# Reading a nanobody interface on a Bacteroides GIY-YIG protein

Our target is a GIY-YIG domain-containing protein from Bacteroides, possibly just one domain of it. The site combines strands, loops and a short stretch of helix, and the binder is a nanobody of 121 residues. Every structure here is computed rather than measured, as is every verdict on whether binding rises, falls or holds.

The target sequence: MQSPFILYGKSGKKYEFHSIYPISTLPNLKFQKDFGIIYVYLHIDSNDNIRLIYCGKDENPPKRFREHEENDKNIIGKSNFVAICHYLYLKEMENDEIDLIKGNPFEENIQHNS

The starting nanobody: QVQLVESGGGSVQAGGSLRLSCAASGVTSGIFAMGWFRQAPGKQREFVAAITVRGGSTYYADSVKGRFTITRDNAKNTMYLQMDSLKPEDTAVYYCNANANVGRLELENYWGQGTQVTVSS

Predicted starting complex, target first:
């Protein structure tokens, strides 16, 4: 059995990401339309040390992966894997994404601008 | 667990320098990276800089590249942020962060209480 990637939110809630993919394989992934996802772009080095690059959500995957590939070279260029967690309920997904972003040192989750 | 003690914050004129320190103590064996984040009033917390324990690789936000330098003293479990050419936009509470493996592919993060940096024009 493959071990999940595990993070904790600001609330202390445990998040298990059972789907972990090399970033190069994302264009080949298939998603059903009834699910949202939370995804984490990360960099895993040869010693299994992990940099957390970006956390996002997508209610219609893989839309956000395509947008990042086109528009966010800083995220793509820093990352080698994406971890994915599936959601049936969009309210829960929205709350959990906030909890993860607040609790973890994601390098590119600056808010924004505009 | 892990305790992080920050020091070195304060007030300075624009163009000045400050050096922040963050010392890690407690169960530090799993720490593989340390870094700095900052939060200005009314804004979300943003990444500033990070350094790995192994190899000493460094990473910087674009807004601070060339002005800030992160280093680490391996023997003391202490990291430093040298902040030069400070601007009023650098005014924020600066938080130290430590990343620790608590299992294979399982991370815990520890945060300091923050130290205020104020840059006057």
């Amino acid at each position: 059995m493959q071990s999940p990637f595990i993070l904790y939110g600001k609330s202390g809630k445990k998040y298990e990401f059972h789907s972990i993919y090399p970033i190069s394989t994302l264009p080949n992934l298939k998603f059903q339309k009834d699910f949202g996802i939370i995804y984490v772009y990360l960099h895993i080095d040869s010693n299994d040390n992990i940099r957390l690059i970006y956390c996002g959500k997508d209610e219609n995957p893989p839309k956000r992966f395509r947008e990042h590939e086109e528009n966010d070279k800083n995220i793509i260029g820093k990352s080698n894997f994406v971890a994915i967690c599936h959601y049936l309920y969009l309210k829960e997904m929205e709350n959990d994404e906030i909890d993860l972003i607040k609790g973890n040192p994601f390098e590119e989750n600056i808010q924004h601008n505009s | 667990q892990v305790q992080l003690v920050e020091s070195g914050g304060g007030s300075v004129q624009a163009g000045g320098s400050l050096r922040l320190s963050c010392a890690a103590s407690g169960v530090t064996s799993g720490i593989f990276a340390m870094g700095w984040f900052r939060q200005a009033p009314g804004k979300q917390r943003e990444f500033v800089a990070a350094i790995t324990v192994r190899g000493g690789s460094t990473y910087y936000a674009d807004s601070v590249k060339g002005r800030f330098t992160i280093t680490r003293d391996n023997a003391k479990n202490t990291m430093y942020l040298q902040m030069d050419s400070l601007k009023p936009e650098d005014t924020a509470v600066y938080y130290c962060n430590a990343n620790a493996n608590v299992g294979r592919l399982e991370l815990e993060n520890y945060w300091g209480q923050g130290t205020q940096v104020t840059v006057s024009s």

Numbering runs sequentially along each chain, with no antibody scheme. At the start, the binder's CDR3 lies along the target strand from Phe5 to Tyr8, while CDR1 and CDR2 meet the stretch from Asn47 to Arg51. Framework residues face the region around the target's Pro105. Each trial is compared with the parent sequence, the best design so far.

## Trial 1: p.Asn99Ile and p.Leu105Tyr

Which way does affinity move with p.Asn99Ile and p.Leu105Tyr? Downward, by prediction, so the parent stays. In CDR3, Asn99 only grazes the target's Pro105, while Leu105 rests on its Phe5 and makes a backbone hydrogen bond with its Ile6. The variant cannot be placed with confidence, and we cannot tell which mutation is responsible.

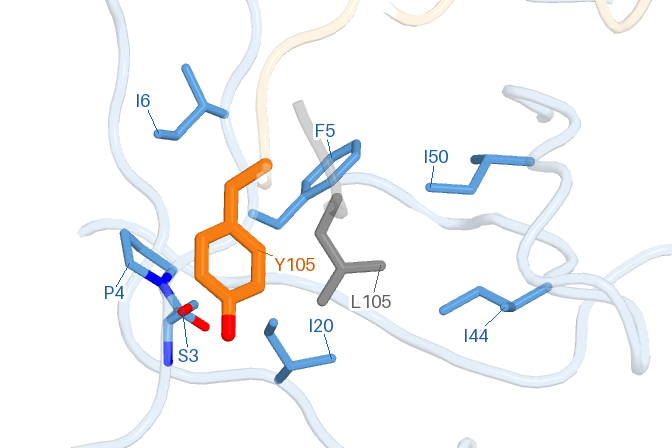
Here p.Leu105Tyr is laid onto the earlier pose near target Phe5 and Ile6, with the old side chain gray, the new one orange and target residues blue. Throughout, dashed lines are the polar contacts of just the one model drawn; some don't hold up in repeat predictions, and the text doesn't count them.

## Trial 2: p.Phe32Tyr and p.Leu107Ile

Is binding better after p.Phe32Tyr and p.Leu107Ile? Yes, the predicted gain is large, and both enter the parent sequence. In CDR1, Tyr32 keeps phenylalanine's packing on the target's Asn49 and Ile50 and adds a hydrogen bond to the Ile50 backbone, plausibly through its hydroxyl.

In CDR3, Ile107 loses leucine's contact with the target's Leu52 but retains Phe5, Leu7, Ile50 and the backbone bond to Ile6. The binder's Asn109 also gains packing on the target's Asn104. Because the mutations arrive together, neither can claim the credit.

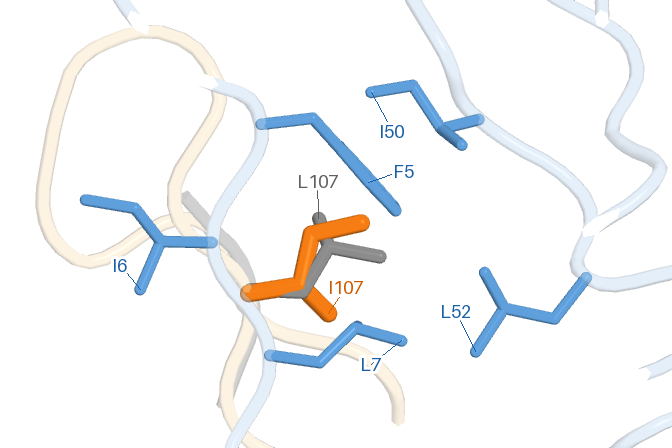
The mutation p.Leu107Ile is shown with target Phe5, Ile6, Leu7, Ile50 and Leu52.

## Trial 3: p.Tyr59Pro

Does p.Tyr59Pro help or harm binding? It is predicted to harm it, and we keep Tyr59. This CDR2 tyrosine lies against the target's Arg51. Proline touches both Arg51 and Glu107, and the binder's Asn101 gains a hydrogen bond to the target's Asn49. Added contacts need not add up to a better design: perhaps a broad aromatic ring simply suits arginine better.

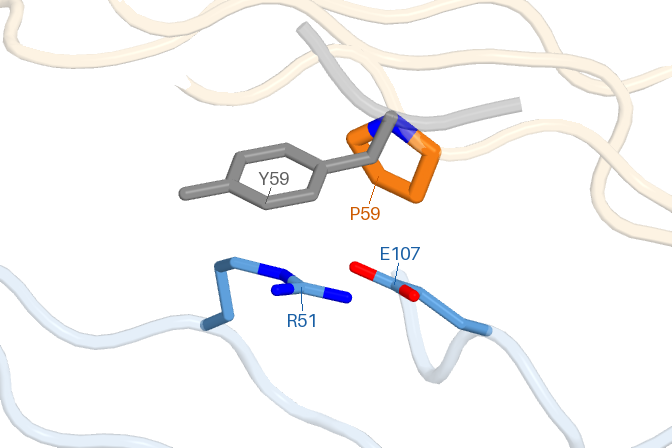
The mutation p.Tyr59Pro is shown with target Arg51 and Glu107.

## Trial 4: p.Glu106Asp

Should we worry about what p.Glu106Asp does to binding? Yes, it is predicted to worsen sharply, so the parent stands. Glu106 in CDR3 packs against the target's Ile6 and Tyr8 and hydrogen-bonds to Tyr8. With aspartate, no reliable pose emerges. The charge is unchanged, which suggests that the shorter side chain lacks the necessary reach.

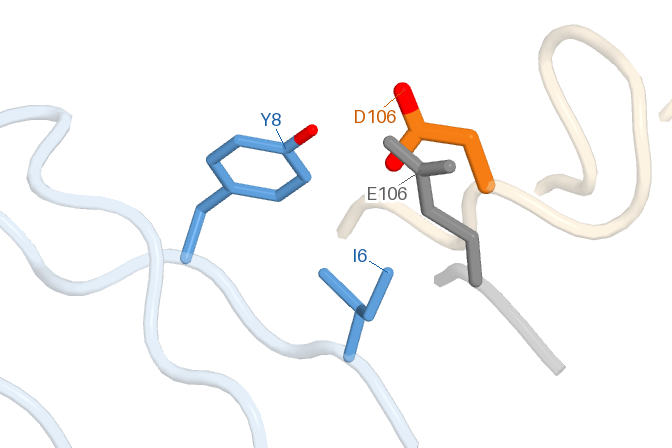
Here p.Glu106Asp is laid onto the earlier pose beside target Ile6 and Tyr8.

## Trial 5: p.Leu105Ile

Does p.Leu105Ile make the association less stable? Yes, much less in the model, and it is dropped. Leucine supplies packing on the target's Phe5 and a backbone bond to Ile6, whereas its isomer yields no trustworthy pose. Isoleucine branches right beside the backbone, and that shape may fit poorly where the two chains run so close.

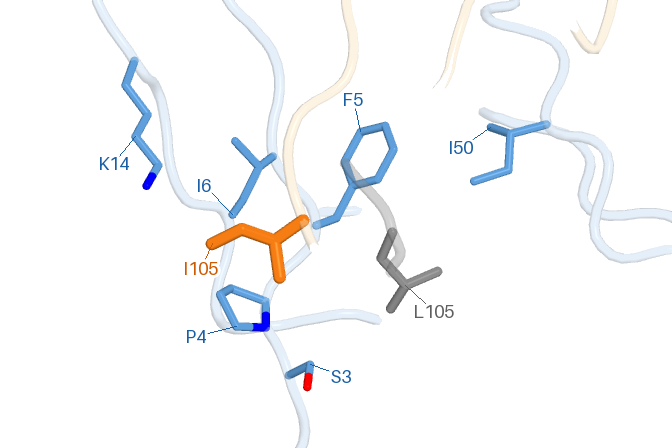
Here p.Leu105Ile is laid onto the earlier pose near target Pro4, Phe5 and Ile6.

## Trial 6: p.Glu106Leu

Where does affinity go with p.Glu106Leu? Steeply down, by prediction, and the parent is retained. Leucine might seem a fair partner for the target's Ile6 and Tyr8, but it cannot form glutamate's hydrogen bond to Tyr8. The complex is no longer confidently modelled, so a greasy side chain apparently is not enough here.

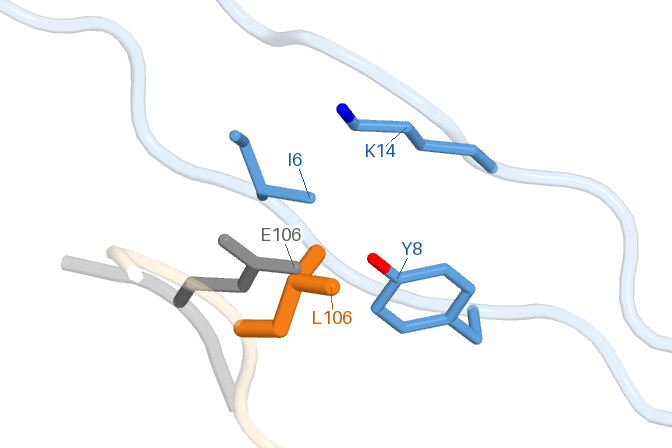
Here p.Glu106Leu is laid onto the earlier pose with target Ile6, Tyr8 and Lys14.

## Trial 7: p.Tyr59Asp

Does binding improve after p.Tyr59Asp? No, it is predicted to weaken, and tyrosine stays. Aspartate replaces the ring's packing on the target's Arg51 with a salt bridge, but it also brings a negative charge close to the target's Glu107. Meanwhile the binder's Gln44 and Asn109 lose their packing on the target's Gln111 and Asn104, respectively. Repulsion and lost packing probably outweigh the new ion pair.

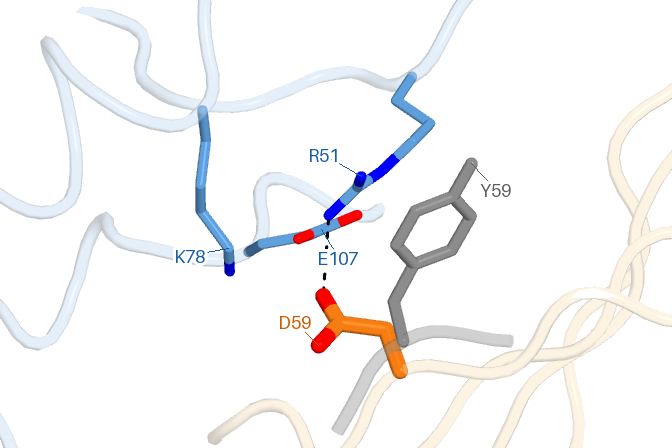
The mutation p.Tyr59Asp is shown with target Arg51, Lys78 and Glu107.

## Trial 8: p.Asn97Tyr

Is p.Asn97Tyr a help or a hindrance? A help to predicted binding, and it joins the parent sequence. At the base of CDR3, both the old and new residues lean on the target's Pro105, while the binder's Asn109 loses its packing on the target's Asn104. The contacts alone do not explain the gain, although aromatic rings often stack well against proline.

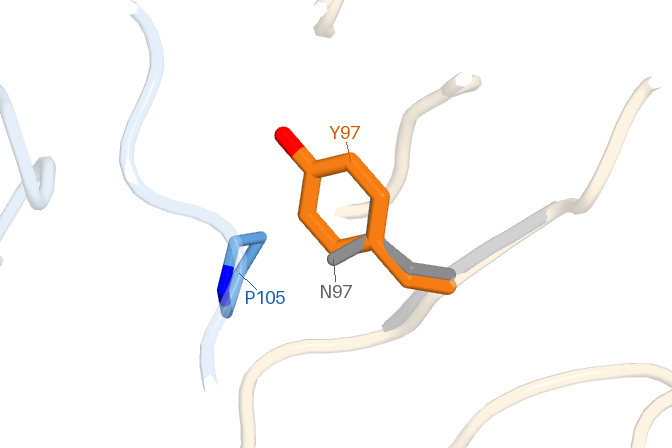
The mutation p.Asn97Tyr is shown with target Pro105.

## Trial 9: p.Glu106Asn

Is there cause for concern with p.Glu106Asn? There is: modelled binding falls heavily, and we keep Glu106. Asparagine can make hydrogen bonds, but it is shorter than glutamate and uncharged. The model finds no convincing pose, so polarity alone seems unable to replace glutamate's hold on the target's Ile6 and Tyr8.

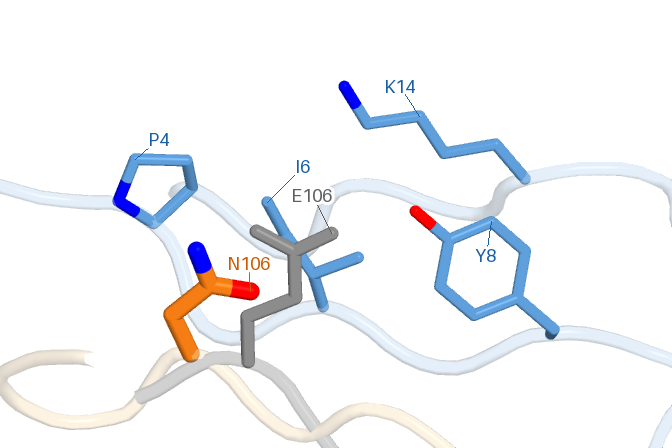
The mutation p.Glu106Asn is shown with target Pro4, Ile6, Tyr8 and Lys14.

## Trial 10: p.Arg54Thr

Does p.Arg54Thr destabilize the complex? No, predicted stability is about the same, and the parent is left as it is. Arg54 in CDR2 packs on the target's Asn47, while threonine merely brushes Asn47 and Asn49. We can infer that the long, charged side chain contributes little in this setting.

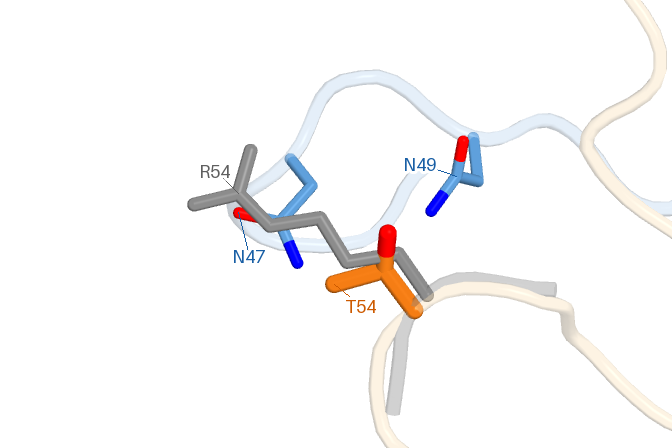
The mutation p.Arg54Thr is shown with target Asn47 and Asn49.

## Trial 11: p.Leu105Gln

In which direction does p.Leu105Gln move affinity? In neither, as far as the prediction can tell, so leucine remains. In this parent, Leu105 rests on the target's Met1 and bonds to the Ile6 backbone. Glutamine preserves that bond, packs on Phe5 and adds hydrogen bonds to the backbones of Ser3 and Pro4. Like leucine, and unlike isoleucine, it is unbranched at its first side-chain carbon, so shape may matter more here than polarity.

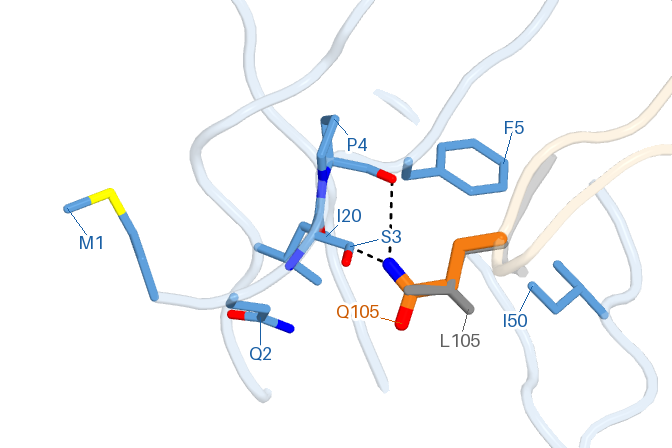
The mutation p.Leu105Gln is shown with target Met1, Ser3, Pro4 and Phe5.

## Trial 12: p.Glu106Met

Is binding any better with p.Glu106Met? No, it is predicted to be far worse, and the mutation is discarded. Methionine has the length to keep packing on the target's Ile6, but both the packing and the hydrogen bond to Tyr8 disappear. Taken with aspartate, leucine and asparagine, this suggests that the position needs reach and a hydrogen-bonding tip together.

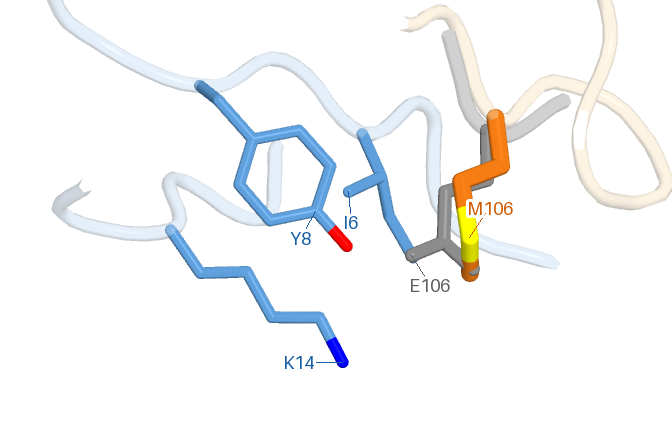
The mutation p.Glu106Met is shown with target Ile6, Tyr8 and Lys14.

## Trial 13: p.Arg104Pro

Does p.Arg104Pro aid binding or hurt it? It aids it in the model, and we carry it forward. Arg104 in CDR3 forms a salt bridge with the target's Asp48 in the starting design, but in this parent it only skims Ser3 and Pro4. Proline makes no lasting contact with the target at all.

The new contacts appear in CDR2, where Thr52 packs on the target's Asn49 and Arg54 gains a backbone hydrogen bond to it. The benefit is probably indirect, with proline perhaps stiffening CDR3 in a useful shape.

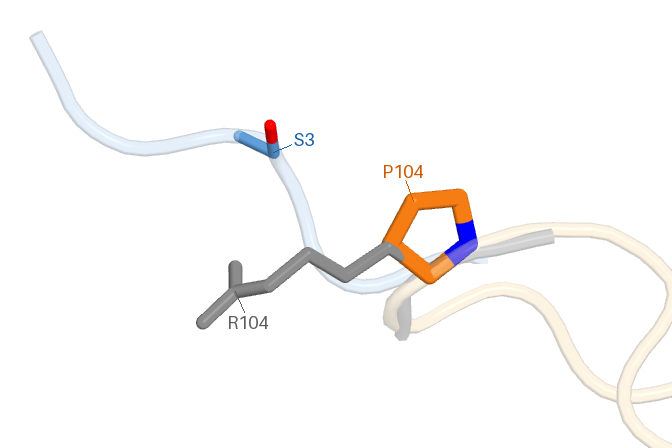
The mutation p.Arg104Pro is shown with target Ser3.

## Trial 14: p.Asn109Ser

Should p.Asn109Ser worry us? No, it is predicted to enhance binding, and it becomes part of the parent sequence. Asn109 in CDR3 hydrogen-bonds to the target's Asn104 and packs on its Pro105. Serine keeps the bond and packs on Asn104 instead, while the framework's Trp111 gains a hydrogen bond to the backbone of the target's Gly103. The smaller side chain may let these surfaces settle closer.

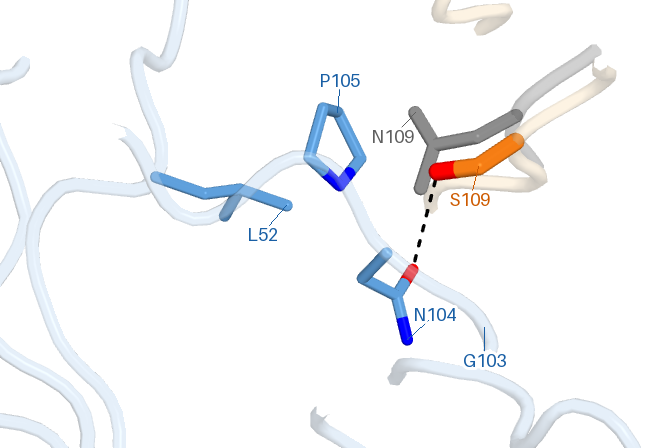
The mutation p.Asn109Ser is shown with target Leu52, Gly103, Asn104 and Pro105.

## Trial 15: p.Ser109Asp

Does p.Ser109Asp loosen the association? Yes, greatly, according to the prediction, so serine stays. Serine packs against and hydrogen-bonds to the target's Asn104, but aspartate leaves the pose unresolved. Since the similarly sized asparagine is accommodated here, the likely trouble is a negative charge in close quarters.

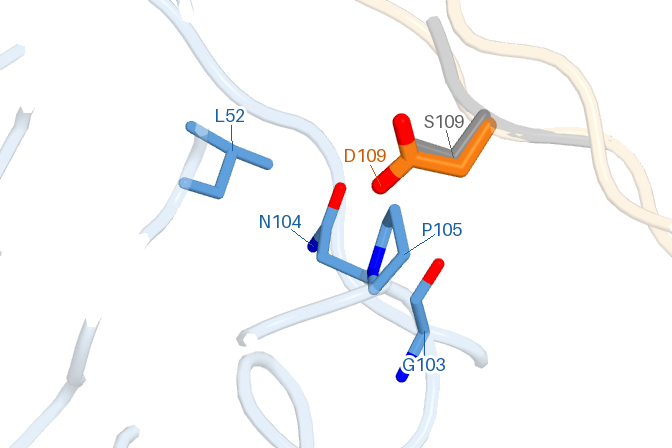
Here p.Ser109Asp is laid onto the earlier pose near target Gly103, Asn104 and Pro105.

## Trial 16: p.Tyr59Asn and p.Ile107Ala

Which way does affinity shift with p.Tyr59Asn and p.Ile107Ala? Far downward in the model, and neither is kept. One mutation removes the ring lying on the target's Arg51. The other trims away most of the side chain that meets its Phe5, Leu7 and Ile50. No dependable pose results, and either loss, or both, could be the cause.

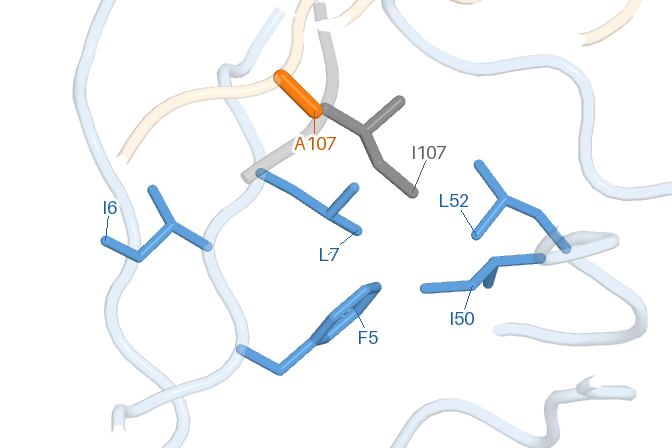
Here p.Ile107Ala is laid onto the earlier pose among target Phe5, Leu7, Ile50 and Leu52.

## Trial 17: p.Tyr32Leu and p.Arg54Thr

Do p.Tyr32Leu and p.Arg54Thr make binding better? No, predicted binding is worse, and the parent stands. Leu32 still touches the target's Ile50, but loses the hydrogen bond to its backbone and the packing on Asn49. Thr54 keeps arginine's contacts with Asn47 and Asn49 and adds a backbone bond to Asn47. The binder's Leu105 also loses contact with the target's Pro4.

Suspicion falls on position 32, since p.Arg54Thr alone makes little difference in trial 10, though that comparison uses an earlier parent.

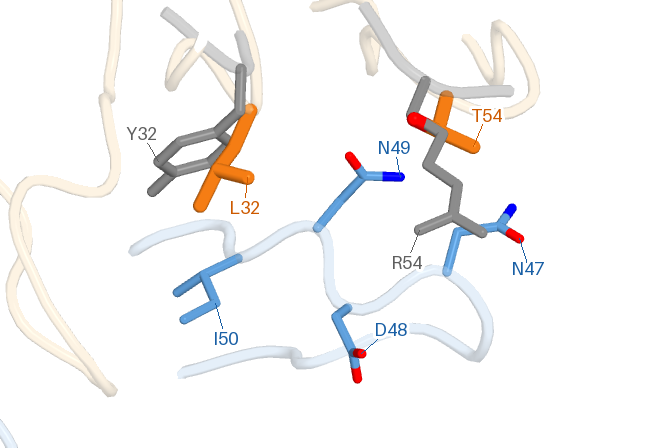
The mutations p.Arg54Thr and p.Tyr32Leu are shown with target Asn47, Asp48, Asn49 and Ile50.

## Trial 18: p.Ile107Thr

Does p.Ile107Thr strengthen binding or weaken it? It weakens modelled binding severely, and isoleucine is retained. The pose shifts, and threonine leaves the target's Phe5, Leu7 and Ile50, along with the backbone bond to Ile6. It makes only glancing contact with His43, Ile76, Gly77, Ser79 and Asn80. The binder's Gln44 and Leu105 also come away from the target's Ile110 and Pro4, respectively. A small polar side chain seems unable to anchor CDR3 in the hydrophobic patch.

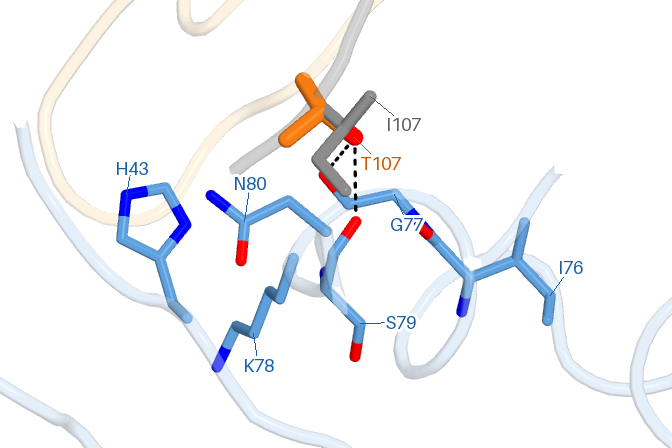
For p.Ile107Thr, the old binder is laid onto the new pose near target His43, Ile76, Gly77, Ser79 and Asn80.

## Trial 19: p.Tyr32Thr

Need we be concerned about p.Tyr32Thr? Yes, binding is predicted to decline, so we keep tyrosine. Threonine scarcely reaches the target's Asn49 and loses both the packing and the hydrogen bond at Ile50. The binder's Gln44 and Asn99 gain contacts with the target's Gln111 and Pro105, respectively, without making up the difference. A hydroxyl here appears to need the ring's reach and bulk.

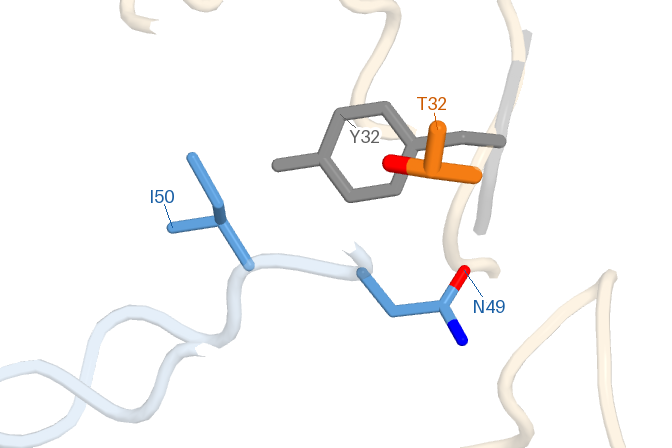
The mutation p.Tyr32Thr is shown with target Asn49 and Ile50.

## The resulting design

The best design overall comes from trial 14 and carries p.Phe32Tyr, p.Asn97Tyr, p.Arg104Pro, p.Leu107Ile and p.Asn109Ser. It is predicted to bind far better than the starting nanobody, and its interface is modelled with confidence.

Its sequence: QVQLVESGGGSVQAGGSLRLSCAASGVTSGIYAMGWFRQAPGKQREFVAAITVRGGSTYYADSVKGRFTITRDNAKNTMYLQMDSLKPEDTAVYYCYANANVGPLEIESYWGQGTQVTVSS

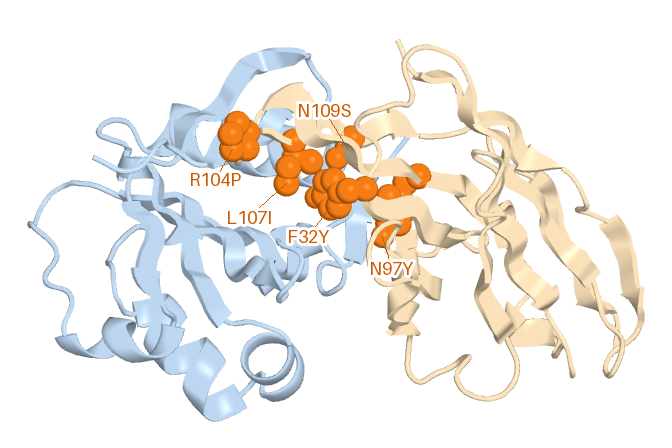
The whole final complex is shown with the target pale blue, the binder pale orange and the side chains that differ from the start as orange spheres.

## What does this target want from a binder?

Above all, the predictions favor a CDR3 that pairs its backbone with the target's Ile6 through binder positions 105 and 107. At 105 they accept leucine or glutamine, but not isoleucine. At 106 they favor glutamate reaching to the target's Tyr8, and every replacement tried fares far worse. At 107 they favor a sizeable hydrophobic side chain, isoleucine in the best design, against the target's Phe5, Leu7 and Ile50.

Around this core, they favor binder tyrosines at 32, on the target's Asn49 and Ile50, at 59, on its Arg51, and at 97, on its Pro105. Small, neutral serine suits binder position 109 beside the target's Asn104. Proline at binder position 104 seems to help without steady contact, while 54 appears more forgiving.

The predictions weigh against aspartate at binder positions 59 and 109, against giving up the aromatic rings at 32 and 59, and against a small polar residue at 107. They also show that a new salt bridge or hydrogen bond is no guarantee of a better design.